Side-chain changes in a minibinder against a dodecin domain-containing protein

The target was a dodecin domain-containing protein from the Terrabacteria group, and the binder was an 83-residue minibinder. All structures and effects on binding described here were predicted rather than measured, and they may be mistaken.

Target sequence, possibly a single domain of the protein: MSEKQDHVPGAVVRISEIVGSSPNSFSDAVRNAVQAAAQTVRGIRGVEVIGSNADVDENGNLSLYKVHCKIAFVVER

Starting design: SAYQLDIRPGPPVNGSDERALLLSLVPANPDRPDDPDAVPLARAILFRDGDEWRFWASGLPDAARLLARWIAAHKDDMVEAYQ

The two are predicted to dock like this:
Amino acid sequence: MSEKQDHVPGAVVRISEIVGSSPNSFSDAVRNAVQAAAQTVRGIRGVEVIGSNADVDENGNLSLYKVHCKIAFVVER
Amino acid sequence: SAYQLDIRPGPPVNGSDERALLLSLVPANPDRPDDPDAVPLARAILFRDGDEWRFWASGLPDAARLLARWIAAHKDDMVEAYQ
């Protein structure tokens, strides 16, 4: 139930895309992306990973973990 | 690097609410690292089946076996990143 008497415009959410990276893991790459975004925006409401990749060497070792994220945050009016 | 592992979300399967992960193992191409026309050596789907994450891999036999080993070693991290 919405608030009676409120003419509240719905919150406006901006979506920004960011690539996080890590030498260690995909999860660390996500944390790095969110931490970097948090340095410049407030009100982060969610993160969606829409893709990821890593390099694989001749020995089967993974490196250069990257995640492509959409970050949602509230725009202040 | 010799290859690139690419991961994208896909629709849920087996009646799950969890999206599947679609994996491709492609030869590395430093000139076009995100080439949508790259032909994968192997593909796999990592999906929720009941309480477990399971996968199927296919493609060139040696590449599919390699991809399967990597999924088995890294699936918890792959799944966690998409949560």

The starting design met the target with its first strand and a helix. The strand paired with a target strand through backbone hydrogen bonds, from binder A2 and Y3 to target V56, from L5 to target A54, and from I7 to target S52. Along the binder helix, W70 and H74 lay against target L62, while D77, M78 and A81 gathered around target F26, and Y82 reached target V49, G51 and S52. From a binder loop, R19 formed a salt bridge with target E48.

Each mutant was made from the best design so far, called the baseline, and compared with it. Target residues are always labelled as such, and all others belong to the binder.

Mutant 1. L5W and P9S changed the first strand, where L5 had a backbone hydrogen bond to target A54 and P9 rested on target I50. The double change was predicted to hurt binding badly. No reliable bound pose emerged. Tryptophan may have been too bulky for the site, or the strand may have missed the rigidity of proline, but the two effects could not be separated.

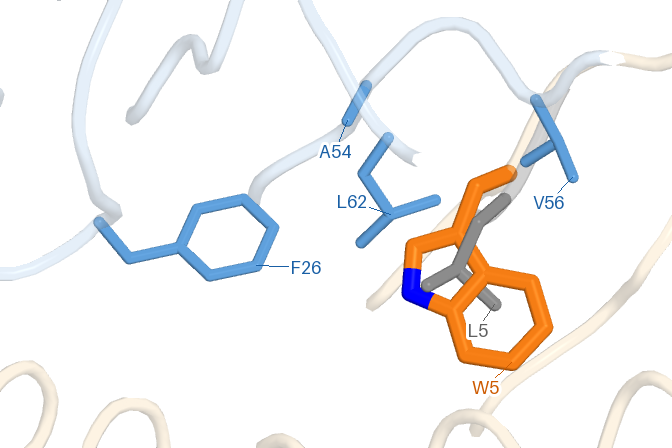
L5W near target F26, A54, V56 and L62, with the old side chain in gray, the new one in orange and target residues in blue. Only one of the repeated predictions is pictured each time, with dashes for its possible hydrogen bonds; the discussion ignores those that don't recur across predictions.

Mutant 2. L5Y replaced the same leucine, and E80T replaced a helix residue that only grazed target S27. Predicted affinity after these mutations was greatly reduced. The binder again could not be placed with confidence. Since E80 made so little contact, a large aromatic ring within the paired strand was the likelier cause.

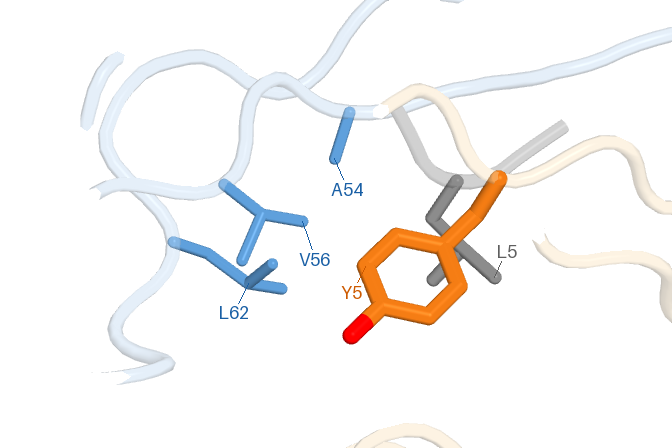
L5Y beside target A54, V56 and L62.

Mutant 3. D77T altered a helix aspartate that lay against target S25 and F26 and hydrogen-bonded to the backbone of target F26 and S27, as well as to the target S27 side chain. The computed verdict was that this mutant destabilized binding. Threonine only brushed target S27. A carboxylate is well suited to the exposed backbone NH groups at the start of a helix, as the target presented here, and threonine probably could not supply that cap.

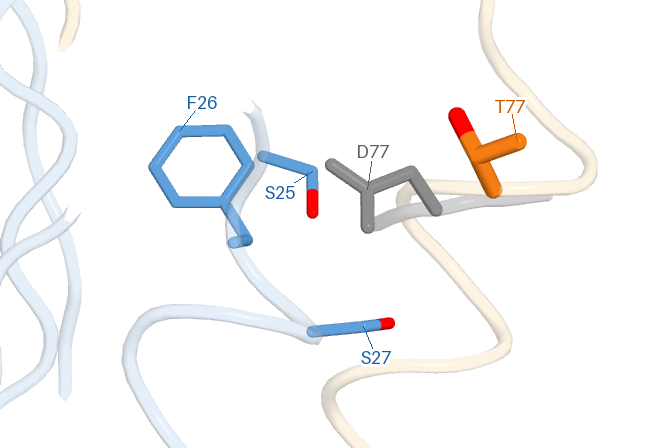
D77T beside target S25, F26 and S27.

Mutant 4. Y3V shortened a strand residue that leaned on target V56 and shared a backbone hydrogen bond with it. The change was predicted to help binding, and it became part of the baseline. Valine still touched target V56, although the backbone bonds from positions 2 and 3 disappeared, as did a contact between S1 and target D55. In exchange, L5 reached target L62 and R69 hydrogen-bonded to the backbone of target G60. A compact, strand-favoring valine may have let strand and helix settle more closely on this patch.

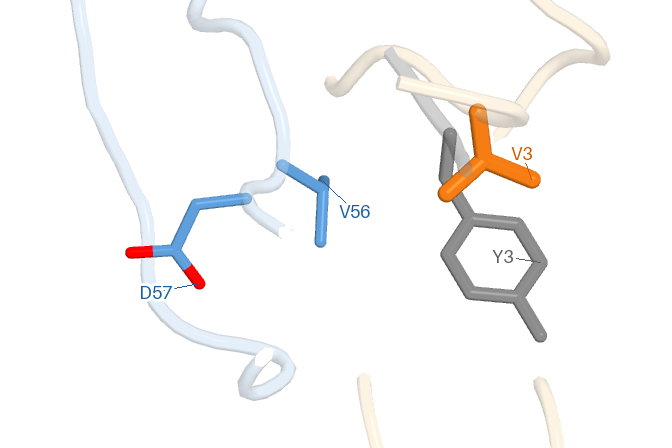
Y3V beside target V56 and D57.

Mutant 5. I7S put a small polar residue where isoleucine had contacted target F26 and S52 and made a backbone hydrogen bond with the latter. Modelled affinity after the mutation fell sharply, and no trustworthy pose was found. Serine can make the same backbone bond in principle, so the loss probably came from removing nonpolar bulk beside the target F26 ring, perhaps together with a weaker strand preference.

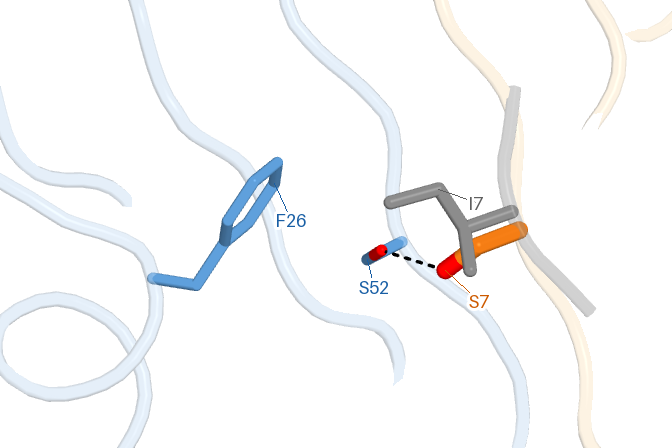
I7S with target F26 and S52.

Mutant 6. S24R changed a second-strand residue with no lasting target contact. Y82L replaced a helix tyrosine that covered target V49, G51 and S52 and hydrogen-bonded to both the backbone and side chain of target S52. This mutant was computed to be neutral for binding and was not kept. R24 made no stable contact, while L82 lay against target F26, S52 and V67. R19 gained a hydrogen bond to the target V49 backbone and A81 reached target S27, but I7 lost its packing against target S52 and R8 left target G51. The new contacts seemed to offset the lost ones.

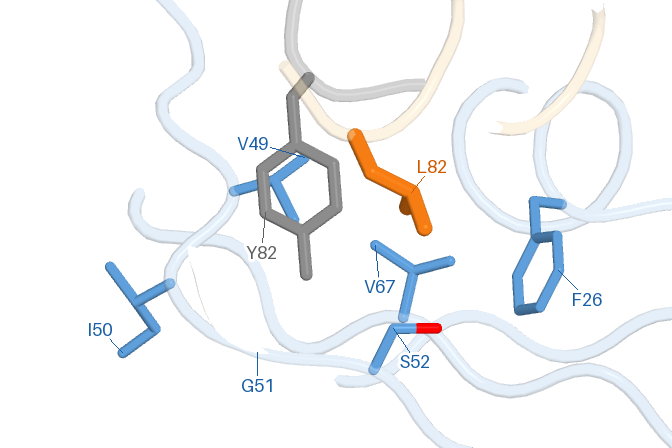
Y82L among target F26, V49, G51, S52 and V67.

Mutant 7. L5I and D77I altered the leucine that now touched target L62 and the aspartate bonded to target F26 and S27. Together they were predicted to hurt binding severely. There was no dependable pose to inspect. Isoleucine cannot reproduce the side-chain hydrogen bonds of aspartate, which may explain part of the loss, and the cost of changing the branching at position 5 remained unknown.

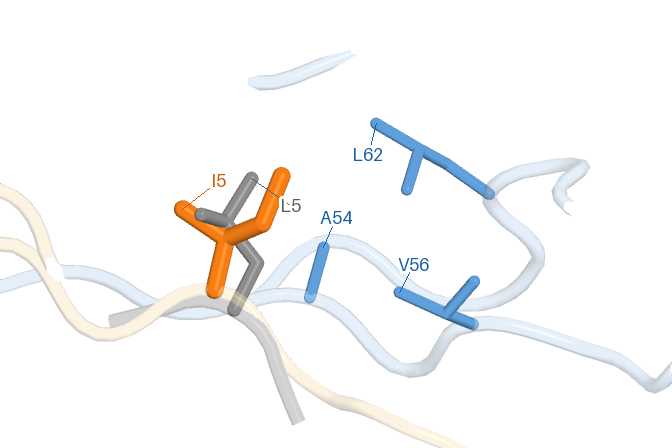
L5I near target A54, V56 and L62.

Mutant 8. R19F replaced the loop arginine paired with target E48, and Q83H changed the terminal residue, which had no regular partner on the target. Expected affinity after the pair was reduced. Neither new side chain held a target contact, and R8 lost touch with target G51. The missing salt bridge was the most plausible cause, although R19F was not tested alone.

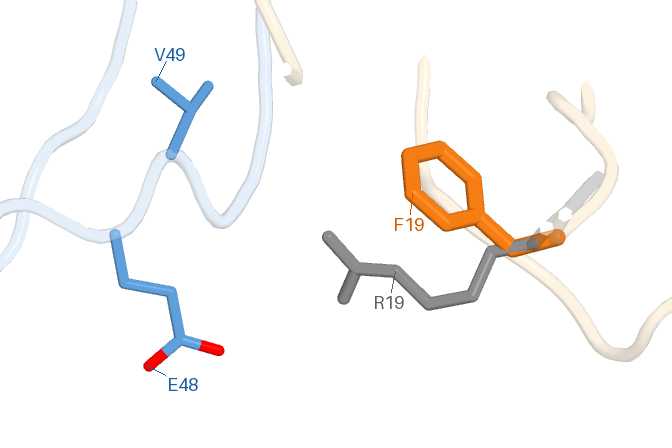
R19F near target E48 and V49.

Mutant 9. D6Q changed a strand residue that skimmed target S52 and N53, while D77I replaced the aspartate at the start of the target helix. The computed verdict was strongly destabilizing for binding. The bound arrangement was too uncertain to show new contacts. Sharing D77I with mutant 7 made the lost helix cap a likely contributor, without ruling out an effect of D6Q.

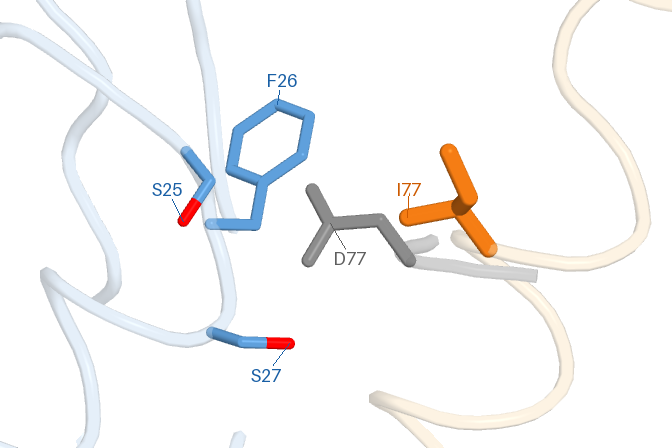
D77I beside target S25, F26 and S27.

Mutant 10. R19S and Y82V put smaller residues in place of the partner of target E48 and the tyrosine spanning target V49, G51 and S52. The changes were predicted to hurt binding greatly. S19 held no contact, and V82 touched only target V49. Valine appeared too short to reach target F26 and V67 as leucine had, so little made up for the lost hydrogen bonds and salt bridge. The share due to each mutation was unresolved.

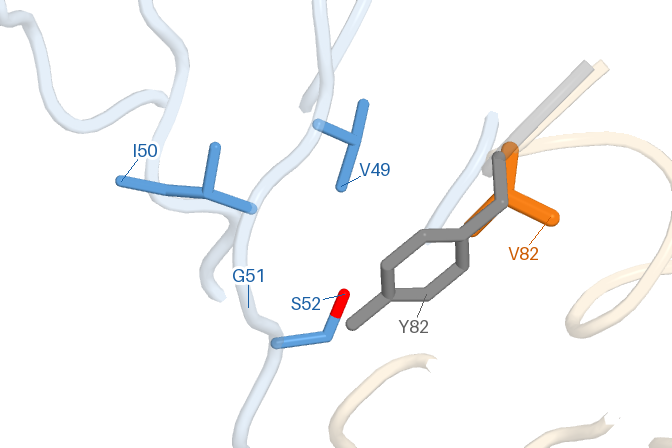
Y82V alongside target V49, I50, G51 and S52.

Mutant 11. D77Y introduced an aromatic ring where aspartate had engaged target S25, F26 and S27. Predicted affinity after this mutation was lower. Tyrosine rested on target F26 and hydrogen-bonded to target S52, but M78 and A81 lost target F26, and Y82 lost its packing against target S52. Hydrogen bonds from V3 to target V56 and from Q4 to target D55 appeared, along with packing of W70 against target G60. These gains apparently could not repay the loss of the cap and the disturbance of neighboring residues.

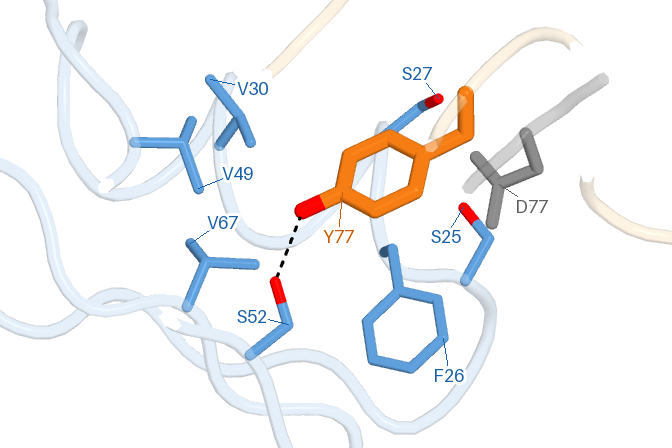
D77Y among target S25, F26, S27 and S52.

Mutant 12. Y82L, this time alone, replaced the tyrosine that hydrogen-bonded to target S52. The mutant was modelled as neutral for binding, and the baseline kept tyrosine. Leucine contacted target F26 and S52. Elsewhere, R19 bonded to the target V49 backbone, H74 reached target Y65 and A81 reached target S27. The tyrosine hydroxyl therefore seemed dispensable when the replacement offered suitable nonpolar packing.

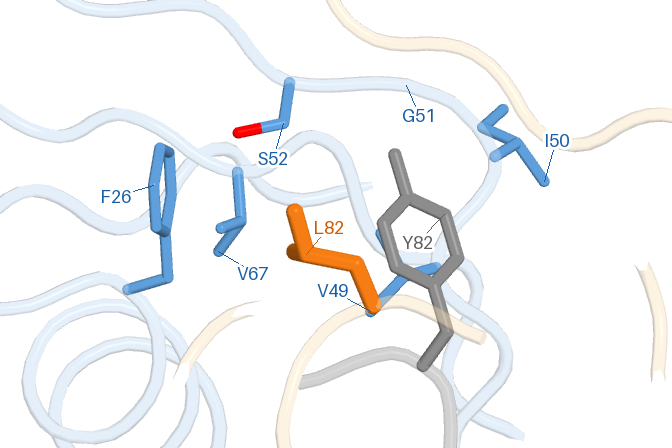
Y82L with target F26, V49, G51, S52 and V67.

Mutant 13. L5K placed a charged side chain at the strand position that paired with target A54 and touched target L62. The change was predicted to hurt binding heavily, and it left no credible pose. As a single mutation, it showed that position 5 was sensitive in its own right. Burying a charge in nonpolar surroundings is costly, and a snug site suited to leucine would also fit the earlier mutants at this position.

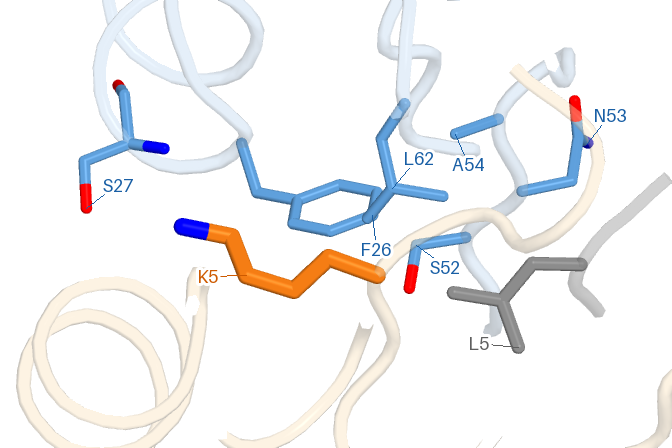
L5K, laid onto the baseline pose, near target F26, S52, A54 and L62.

Mutant 14. Q4E gave a negative charge to a strand residue that touched and hydrogen-bonded to target N53. Computed affinity afterward was essentially unchanged, and the mutation was not kept. Glutamate gave up those contacts and sat near the like charge of target D55, while I7 lost its packing against target S52. The contacts did not explain why this cost so little.

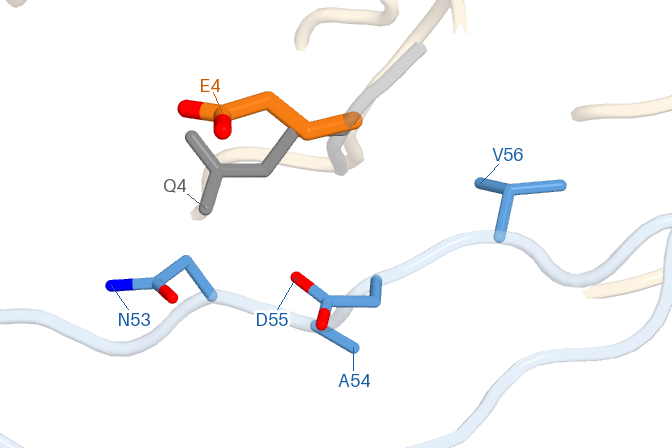
Q4E near target N53, A54, D55 and V56.

Mutant 15. E80T alone changed the helix glutamate that lightly touched target S27. The predicted verdict was neutral for binding, so the baseline stood. Threonine made the same marginal contact. This tolerance suggested that L5Y had driven the loss in mutant 2, although that comparison used the earlier baseline.

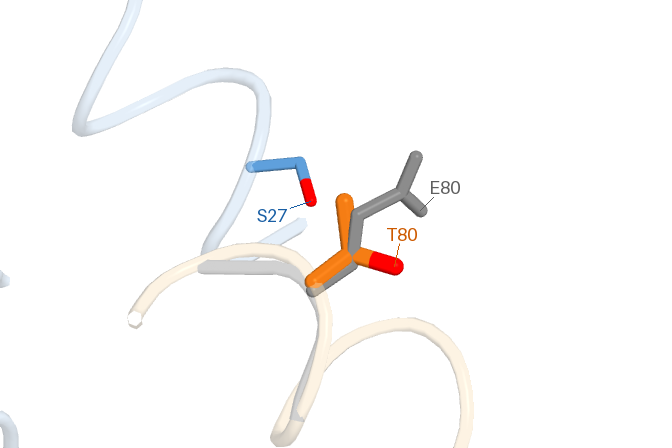
E80T beside target S27.

Mutant 16. L5Y and D77V replaced the leucine next to target L62 and the aspartate bonded to target F26 and S27. The combination was expected to hurt binding by a wide margin. No pose could be assigned reliably. Crowding at the strand and removal of the helix cap were both plausible causes, in line with the other substitutions at these positions.

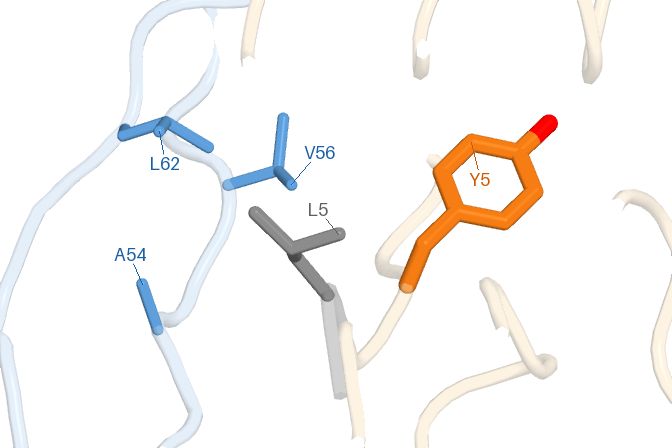
L5Y, laid onto the baseline pose, beside target A54, V56 and L62.

Mutant 17. Q4Y replaced the glutamine bonded to target N53, and Y82R replaced the tyrosine lying across target V49, G51 and S52. Predicted affinity after the two mutations dropped steeply. Y4 only skimmed target N53, A54 and V56, and R82 scarcely reached target V49. The R19 salt bridge and the packing of I7 against target S52 also vanished. A charge probably suited the largely nonpolar site at position 82 poorly, though Q4Y may have contributed.

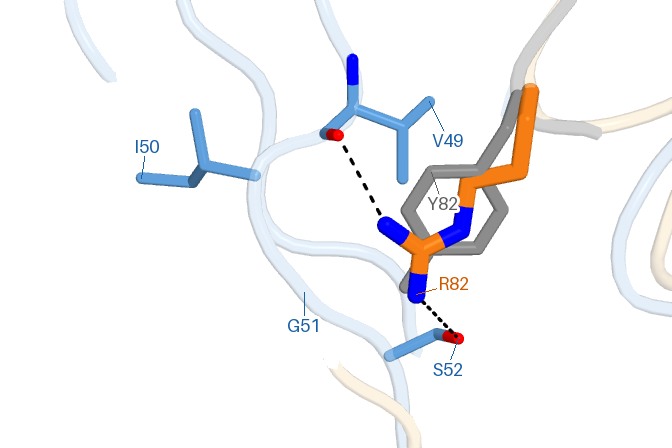
Y82R alongside target V49, I50, G51 and S52.

Mutant 18. Q4R changed the same glutamine beside target N53, and W56R changed a tryptophan in the binder's fourth strand that had no persistent target contact. The computed verdict was strongly stabilizing for binding, and both mutations entered the baseline. R4 lay against target N53 without the former hydrogen bond, R56 made no lasting contact, and R8 lost target G51. These contacts did not account for the gain. Added positive charge may have complemented acidic residues such as target D55, but no new salt bridge appeared and Q4E had been neutral. Neither mutation could be credited alone.

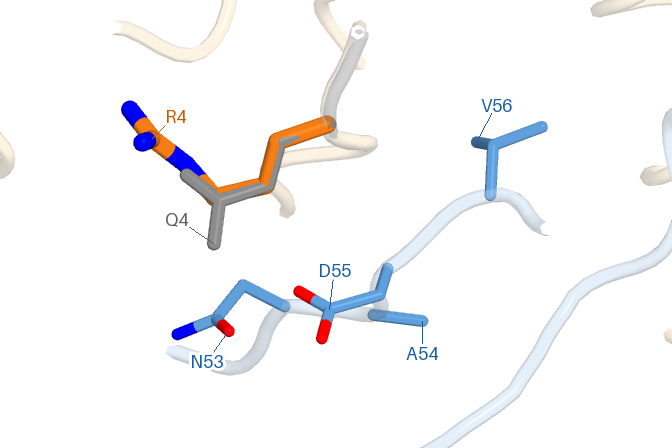
Q4R near target N53, A54, D55 and V56.

The best design overall was mutant 18, which carried Y3V, Q4R and W56R. It was predicted to bind far better than the starting design, and its interface was modelled with confidence.

Final design: SAVRLDIRPGPPVNGSDERALLLSLVPANPDRPDDPDAVPLARAILFRDGDEWRFRASGLPDAARLLARWIAAHKDDMVEAYQ

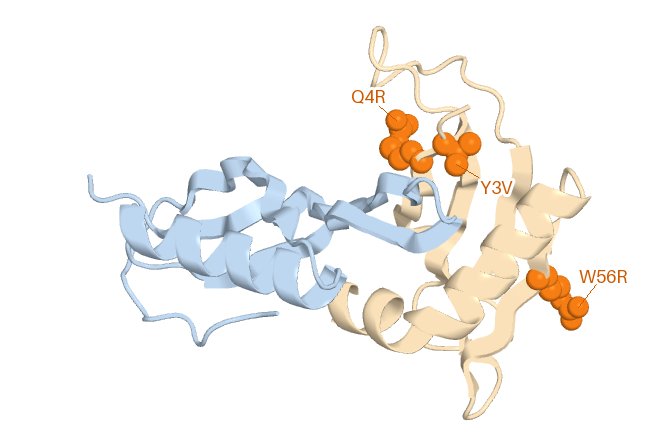
The final complex, with the target in pale blue, the binder in pale orange and the side chains changed by Y3V, Q4R and W56R as orange spheres.

For this target, the predictions favored a binder strand paired with target S52 and A54, with L5 and I7 supplying aliphatic side chains toward target L62 and F26. Valine was preferred to tyrosine at position 3, against target V56. On the helix, they favored aspartate at 77 to cap the target helix at F26 and S27, and either tyrosine or leucine at 82. W70, H74, M78 and A81 provided the surrounding packing and R69 a hydrogen bond, although none of these was varied. Keeping R19 opposite target E48 appeared useful, and arginines at 4 and 56 were favored as a pair.

The predictions argued against a charge at position 5, a small polar residue at 7, and every tested replacement of D77. With less certainty, because they came only in double mutants, they also disfavored aromatic residues or isoleucine at 5, valine or arginine at 82, and removal of the positive charge at 19.